Researcher: The target is a gammaproteobacterial contractile injection system protein of the VgrG/Pvc8 family: MMAEPSGLQFTLTIEGLTEPSLQVVSFTGQEALSTPFAFTVQLASRNDQLDAATLIDQPATLTVWQDGVAQQRWSGIVSTFTRGDTGFHHTRYALTLVPA

The starting binder, numbered sequentially, is this nanobody: DVQLVESGGGLVNPGGSLRLSCAASGRTFSTAVMGWFRQAPGKEREFVVAISSGGFTSDAVSLEGRFTISRDNAKNTVYLQINSLRPEDTAVYYCASSRGGSYNLLNLLVKFDYWGQGTLVTVSS

Computed backbone of the complex, before any changes:
């Protein structure tokens, strides 16, 4: 059983995108001997029109916040971007980040 | 065990640049998160930059992007490039390493289990 850090928040920004409703739902990273390393980021937004063609290959930054103060950021390039389910108020998206 | 040996510290002028090196020994380097921390006199040790085994980089936002990490897996070495040096960058800089294997980068609980001895950077005022 692992304790989660309290007070942490996460944001994702993508160069060229201004979308205030974009929320990080989760992300994971895996390393395998035969697979290039990548992060998978699960997102939600009220905007159901986010377009993969404008987002792929753009720089993206995941920022870690503690108590409203930005602490760390992780930088990568959007490699894939897919639209998932559209709920009552939000659309889910998934993207992968690869190192620059 | 993993041993980490920093080098490249010294006295520099404000506005200058410096590159620190950290030579790692042991088998965990290729799967480890590597990082740099610093500690100024009388202050807590603070995070500077990190790089995942796959090459993702992280930096502390307060340092305004002046610090860049890279790694050379063939040489088991990580580097810290410090640009636009300021007197407040005066500190002992430490290289650190995780144990390797799978990790979760979402939290600051990447456990850095191995630490170098530190190298002193002094920026003249």
């Amino acid at each position: 059983m692992m304790a989660e850090p309290s007070g942490l928040q996460f944001t994702l920004t993508i160069e060229g995108l201004t979308e205030p409703s974009l929320q990080v739902v989760s992300f994971t990273g895996q390393e395998a001997l035969s697979t290039p390393f990548a992060f998978t980021v699960q997102l939600a937004s009220r905007n159901d029109q986010l377009d993969a063609a404008t987002l792929i290959d753009q720089p993206a930054t995941l920022t870690v916040w503690q108590d409203g103060v930005a602490q760390q950021r992780w930088s990568g390039i959007v490699s894939t971007f897919t639209r998932g389910d559209t709920g009552f108020h939000h659309t889910r998206y998934a993207l992968t980040l690869v190192p620059a | 065990d993993v041993q980490l040996v920093e080098s490249g510290g010294g006295l520099v002028n404000p506005g200058g640049s410096l590159r620190l090196s950290c030579a790692a020994s042991g088998r965990t380097f290729s799967t480890a998160v590597m990082g740099w921390f610093r500690q100024a006199p009388g202050k807590e040790r603070e995070f500077v930059v990190a790089i995942s085994s796959g090459g993702f980089t992280s930096d502390a936002v307060s340092l305004e992007g002046r610090f860049t990490i890279s790694r050379d897996n063939a040489k088991n070495t990580v580097y810290l490039q410090i640009n636009s040096l300021r007197p407040e960058d005066t500190a002992v800089y430490y290289c650190a390493s995780s144990r390797g294997g799978s990790y979760n980068l979402l939290n600051l609980l990447v456990k850095f289990d191995y630490w170098g001895q530190g190298t002193l950077v002094t920026v003249s005022s």

Modeller: Every structure and binding outcome here is computed, not measured.

Researcher: In the first trial, how do the binder changes S58->Y, D59->Q and L105->Y affect recognition of the target?

Modeller: Predicted recognition suffers badly. Originally, S58 and D59 in CDR2 hydrogen-bond to the backbone of target R73, D59 forms a salt bridge with its side chain, and L105 in CDR3 packs against target F39 and W74. The variant has no reliable pose. Losing the charge pair may contribute, but the three changes can't be separated.

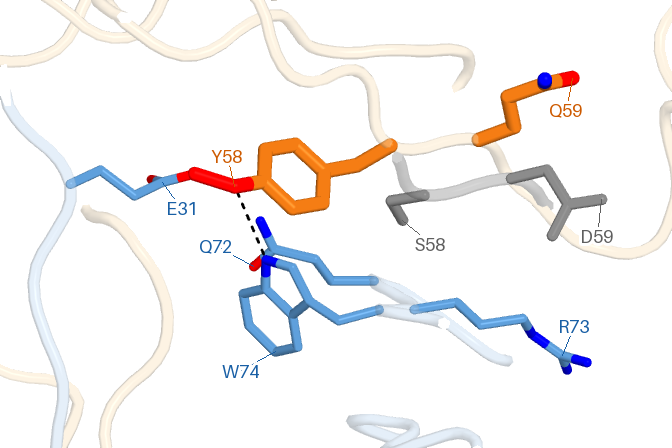
S58->Y and D59->Q near target Q72, R73 and W74, with old side chains gray, new ones orange and target residues blue. Each close-up shows one of several predicted models, with close polar atoms joined by dashes; the text counts only contacts that most of the models share.

Researcher: Do S58->P, D59->R and L109->T raise, lower or preserve binding?

Modeller: They lower predicted binding sharply, leaving no trustworthy pose. Proline restricts the CDR2 backbone, and arginine would put a positive charge beside target R73. Both are likelier causes than the change at binder L109, which has no stable contact.

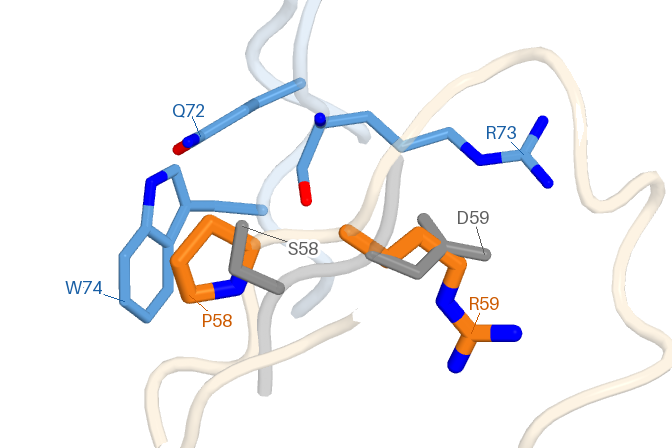
S58->P and D59->R overlaid on the earlier pose, near target R73 and W74.

Researcher: Is the variant with F56->V, L106->V and N107->I worse than the template, our best design so far?

Modeller: Yes, it is predicted to be worse, and its placement is uncertain. Binder F56 lies against a largely hydrophobic target patch including F37, F39, W74, L97 and P99, while L106 meets target F10 and F27. Valines probably cover less of these surfaces. Binder N107 has no steady contact to lose.

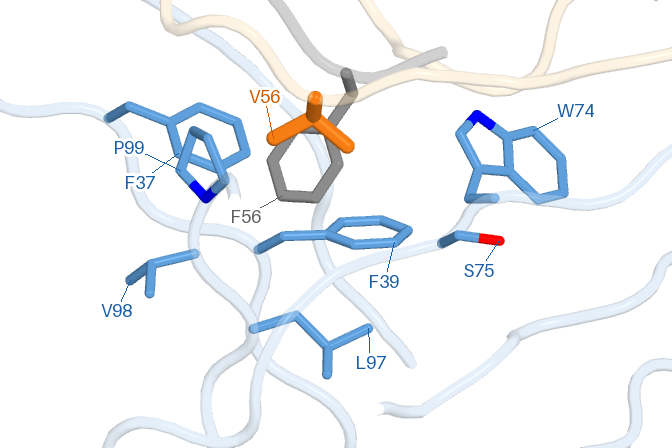
F56->V among target F37, F39, W74, L97 and P99.

Researcher: Gain, loss or no change from T31->G and G55->Y?

Modeller: Essentially no change in the prediction, so the template stays. Binder position 31 in CDR1 goes from grazing target E31 to grazing L33, and position 55 only brushes target P99 either way. Both appear peripheral.

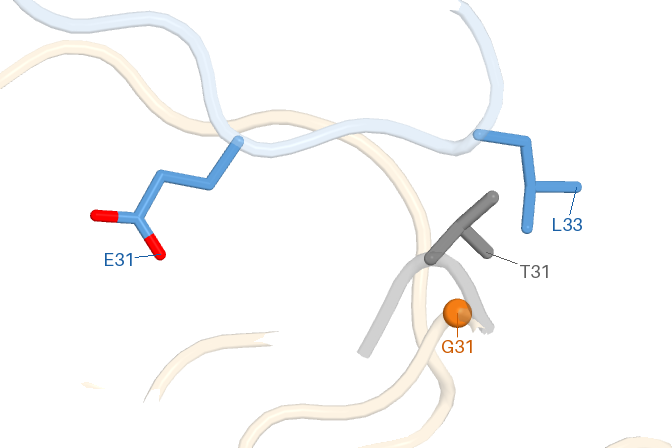
T31->G beside target E31 and L33.

Researcher: Claim: F56->G, D59->W and L109->V make a better binder. Agree or disagree?

Modeller: Disagree; predicted binding is far worse, with no dependable pose. Glycine removes the binder's ring from the target's F37 patch, and tryptophan cannot form the salt bridge to target R73. Either loss could be responsible.

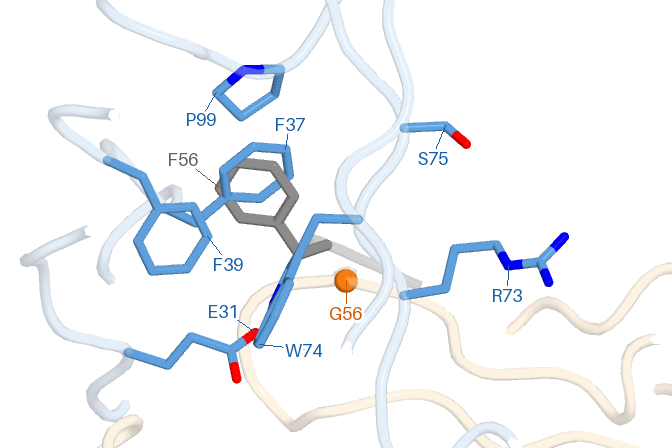
F56->G near target F37, F39, W74 and P99.

Researcher: With L105->I and L108->F, does the binder still hold on as well?

Modeller: Yes, about as well in the model. Binder I105 keeps target F39 and W74 and adds F27 and L62. F108 packs against target L8 and V64, where leucine only skimmed Q72. The extra hydrophobic contact brings no clear benefit, and neither change is kept.

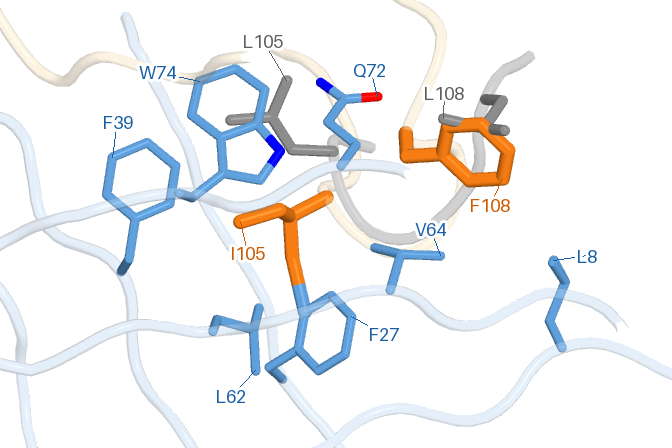
L105->I and L108->F among target L8, F27, F39, L62, V64 and W74.

Researcher: What do S53->L and S58->P do to recognition?

Modeller: Predicted recognition falls steeply, and no convincing pose emerges. In the template, these CDR2 serines hydrogen-bond to target E31 and the R73 backbone respectively. Neither replacement has a hydroxyl, and proline may also distort the neighbouring backbone pairing.

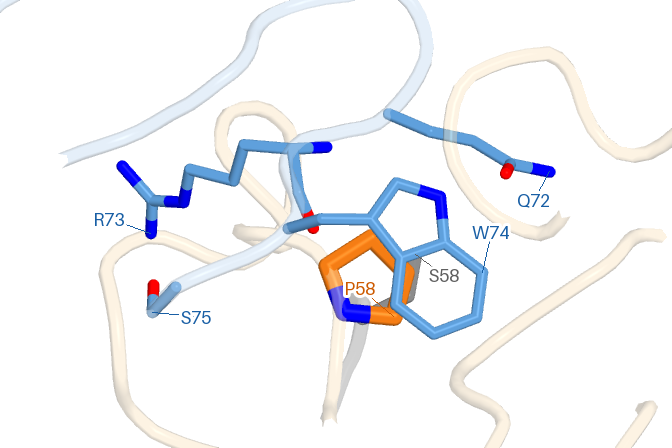
S58->P overlaid on the earlier pose, beside target Q72 through S75.

Researcher: Do Y103->K, N107->Y and L109->W raise, lower or preserve binding?

Modeller: They roughly preserve it in the prediction, and the template stands. Binder position 103 remains a glancing contact. Previously without steady partners, position 107 now reaches target W74, and 109 reaches E4 and L8. However, binder T57 loses its backbone bond to target S75, and L105 trades W74 for G29, so gains and losses may cancel.

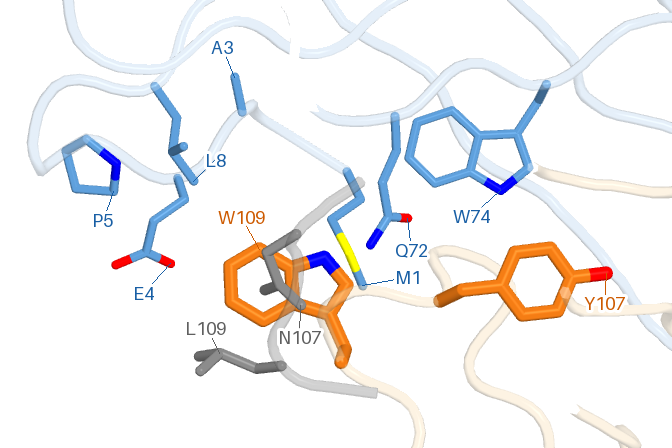
L109->W and N107->Y near target E4, L8 and W74.

Researcher: Is the S30->D, A50->P and G55->R variant worse than the template?

Modeller: Yes, far worse by prediction, with no settled pose. Old contacts don't explain it: binder S30 and A50 have no steady ones, and G55 merely grazes target P99. Proline might disturb the strand entering CDR2.

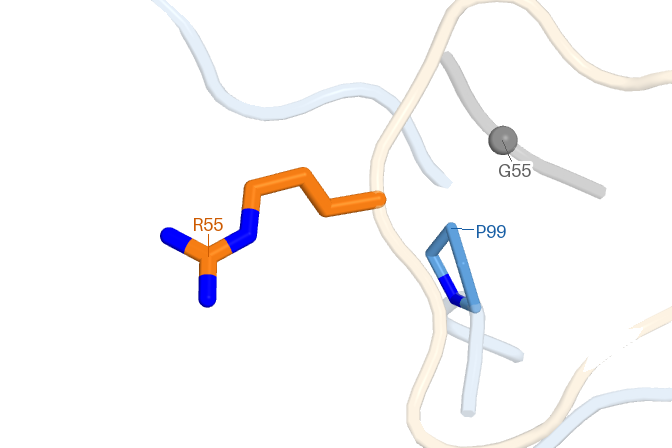
G55->R overlaid on the earlier pose, near target P99.

Researcher: Gain, loss or no change from S52->T and L105->Y?

Modeller: A predicted gain, and this becomes the template. Binder S52 only brushed target F37, whereas threonine hydrogen-bonds to E31 and packs against E31, F37 and W74, plausibly helped by its extra methyl. Binder position 105 moves from target F39 and W74 to M2 and F10. Binder Y103 gains a backbone bond to target G29, and L108 takes over target F27 from L106. Neither change alone can be credited.

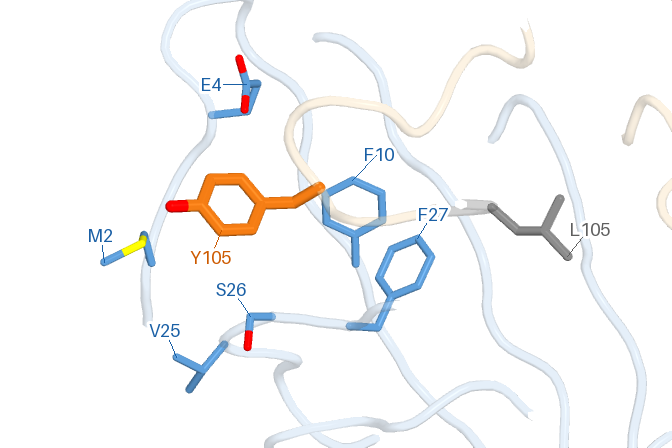
L105->Y near target M2, F10 and F27, with the old binder overlaid on the new pose.

Researcher: Claim: D59->E and G101->R improve on the template. Agree?

Modeller: Disagree; modelled binding is worse. Binder E59 keeps the backbone bond and salt bridge with target R73, and R101 packs against target E31, which glycine hardly reached. But binder Y103 loses its G29 bond and E31 packing, and Y105 leaves target F10. Arginine may be crowding CDR3 out of place.

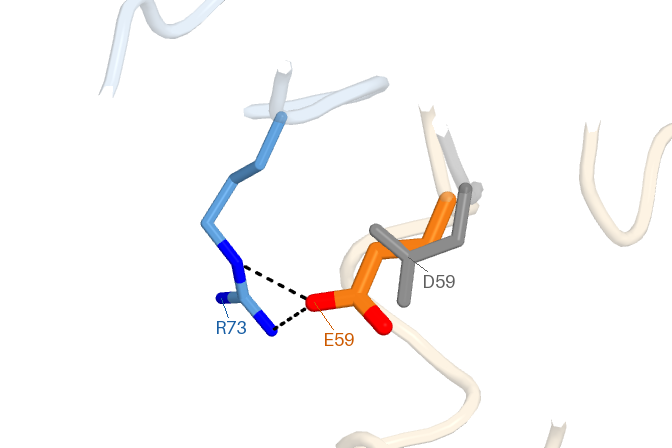
D59->E beside target R73.

Researcher: Does the binder hold on as well with S102->G and L106->N?

Modeller: No, it is predicted to hold far less well, without a credible pose. Binder S102 only skims target G29 and Q30, and L106 has no steady partner in this template, so lost contacts explain little. The shape of CDR3 may be affected.

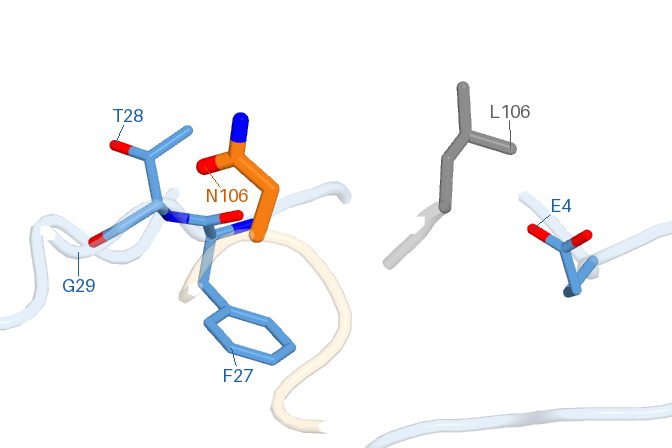
L106->N overlaid on the earlier pose, near target F27, T28 and G29.

Researcher: How do V33->I, S53->W and Y105->I affect recognition?

Modeller: Predicted recognition looks essentially the same, so none is kept. Binder position 33 loses a faint touch on target E31. W53 swaps serine's side-chain bond to E31 for packing but keeps the backbone bond, and binder G54 adds another, so bulk seems tolerable at 53. Binder I105 gives up target M2 and F10 and only grazes F27.

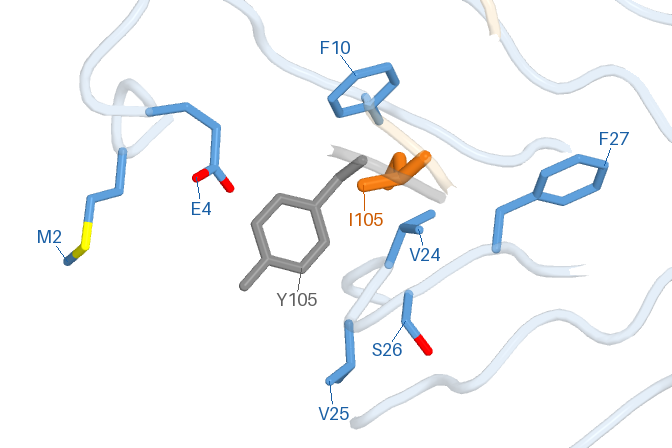
Y105->I near target M2, F10 and F27.

Researcher: Do F56->H, Y103->L and N104->I raise, lower or preserve binding?

Modeller: They lower it greatly in the prediction, and the pose is unresolved. Histidine is more polar than phenylalanine and probably suits the target's F37 patch poorly. The binder also loses the Y103 ring, which lay against target G29, E31 and F39, and replaces N104, which met target T28. Any of these could matter.

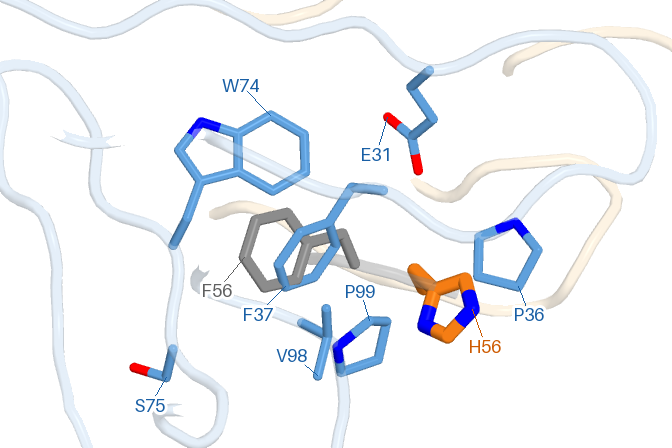
F56->H near target F37, W74, V98 and P99.

Researcher: Is the S102->G, Y103->F and L106->N variant worse than the template?

Modeller: No, it is predicted to be better, and it becomes the template. The pose shifts: binder F103 packs against target F39 and W74, leaving G29 to Y105, and L108 gains target L62. Binder G102 has no steady contact, and N106 lightly touches target F27 through G29. Without Y103->F, the other two changes fared very poorly, so it makes the difference in this combination. Dropping the hydroxyl may let the ring settle against the target's aromatics.

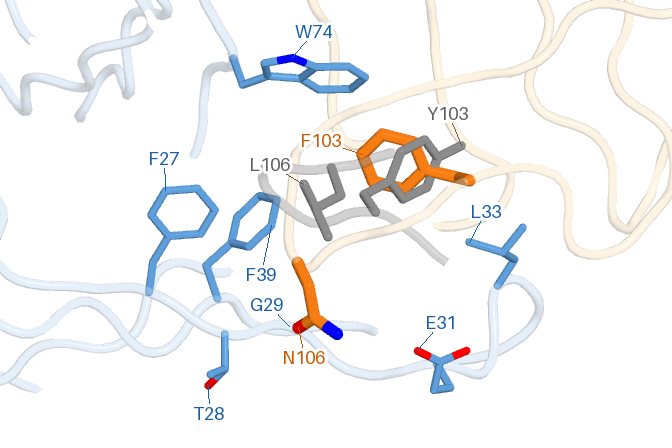
Y103->F and L106->N near target T28, G29, F39 and W74, with the old binder overlaid on the new pose.

Researcher: Gain, loss or no change from G101->F and L108->A?

Modeller: A predicted loss. Binder L108 now packs against target F10, F27, F39, L62 and W74, while alanine only grazes F10, V64 and W74. Binder F101 finds target E31 and L33 where glycine had no steady contact. An underfilled hydrophobic site seems likely, though enlarging 101 also accompanied an earlier loss.

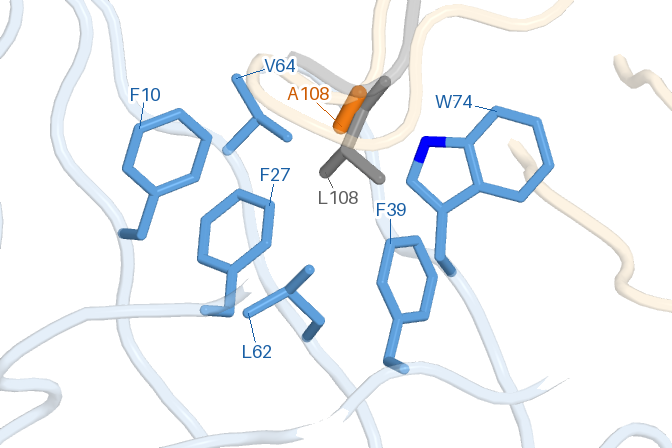
L108->A among target F10, F27, F39, L62 and W74.

Researcher: Claim: L109->F and V110->I make a better binder. Agree?

Modeller: Agree, predicted binding improves, and both changes join the template. Binder position 109 goes from no steady contact to brushing target M2 and A3. I110 packs on target W74 as valine did, and binder Y105 gains a hydrogen bond to target E31. The larger side chains may seat CDR3 better, but these small differences explain the gain only partly.

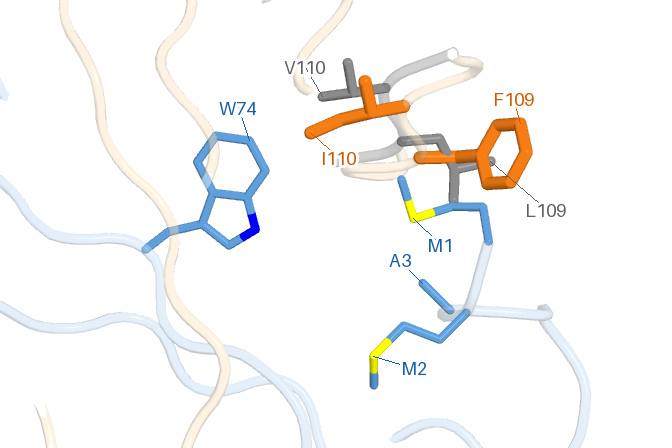
L109->F and V110->I near target M2, A3 and W74.

Researcher: With S58->A, F103->W and N106->R, does the binder hold on as well?

Modeller: No, less well in the model. Binder A58 still meets target W74 but loses serine's hydrogen bonds to Q72 and R73. W103 leaves target E31 and W74 for G29, F37 and F39. Binder N106, which in this template hydrogen-bonds to target T28 and G29, becomes an arginine with no steady contact, and Y105 loses E31. The depleted polar network is a plausible cause.

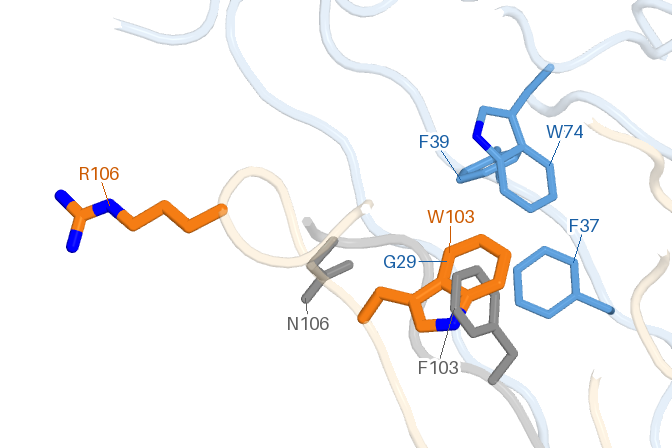
F103->W and N106->R near target G29, F37, F39 and W74, with the old binder overlaid on the new pose.

Researcher: What do S58->Y and N106->L do to recognition?

Modeller: Predicted recognition suffers severely, with no reliable placement. Leucine cannot make the side-chain hydrogen bonds that asparagine offers near target T28 and G29, and tyrosine is probably too long to replace serine's bonds to target Q72 and R73.

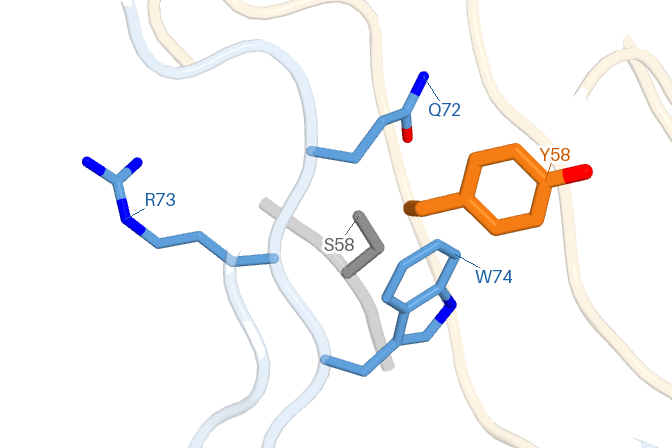
S58->Y beside target Q72, R73 and W74.

Researcher: Which design is best overall?

Modeller: The one carrying S52->T, S102->G, Y103->F, L105->Y, L106->N, L109->F and V110->I. It is predicted to bind far better than the start, with moderate confidence in the interface: DVQLVESGGGLVNPGGSLRLSCAASGRTFSTAVMGWFRQAPGKEREFVVAITSGGFTSDAVSLEGRFTISRDNAKNTVYLQINSLRPEDTAVYYCASSRGGGFNYNNLFIKFDYWGQGTLVTVSS

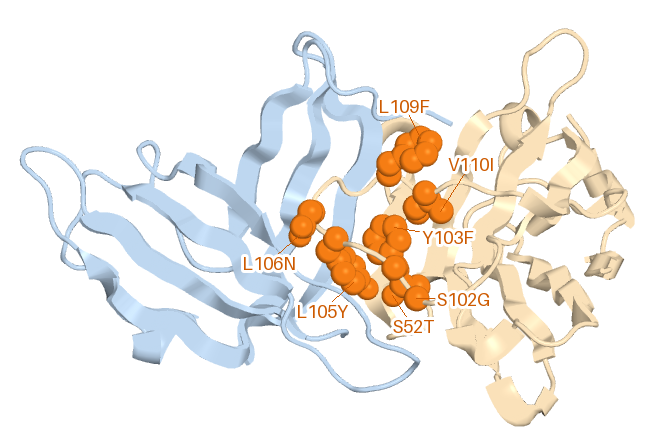
The final complex, with the target pale blue, the binder pale orange and the changed side chains as orange spheres.

Researcher: What does this target want from a binder?

Modeller: The predictions favor backbone pairing of binder T57, D59 and V61 with target S75, R73 and Q71, supported by a small hydroxyl at 58 and an acid at 59. They favor hydrophobic cover around target W74: binder F56 on the F37 patch, L108 against F10, F27 and L62, and F103 and I110 on W74 itself. Polar partners complete the interface, with binder T52, S53, G54 and Y105 bonding to target E31, and N106 to T28 and G29, although N106 helps form a better design only alongside F103.

They disfavor smaller or more polar residues at binder 56, replacing S58, removing the charge at 59, proline at 50 or 58, bulk at 101 and alanine at 108. These changes always came in groups, so each warning is an inference.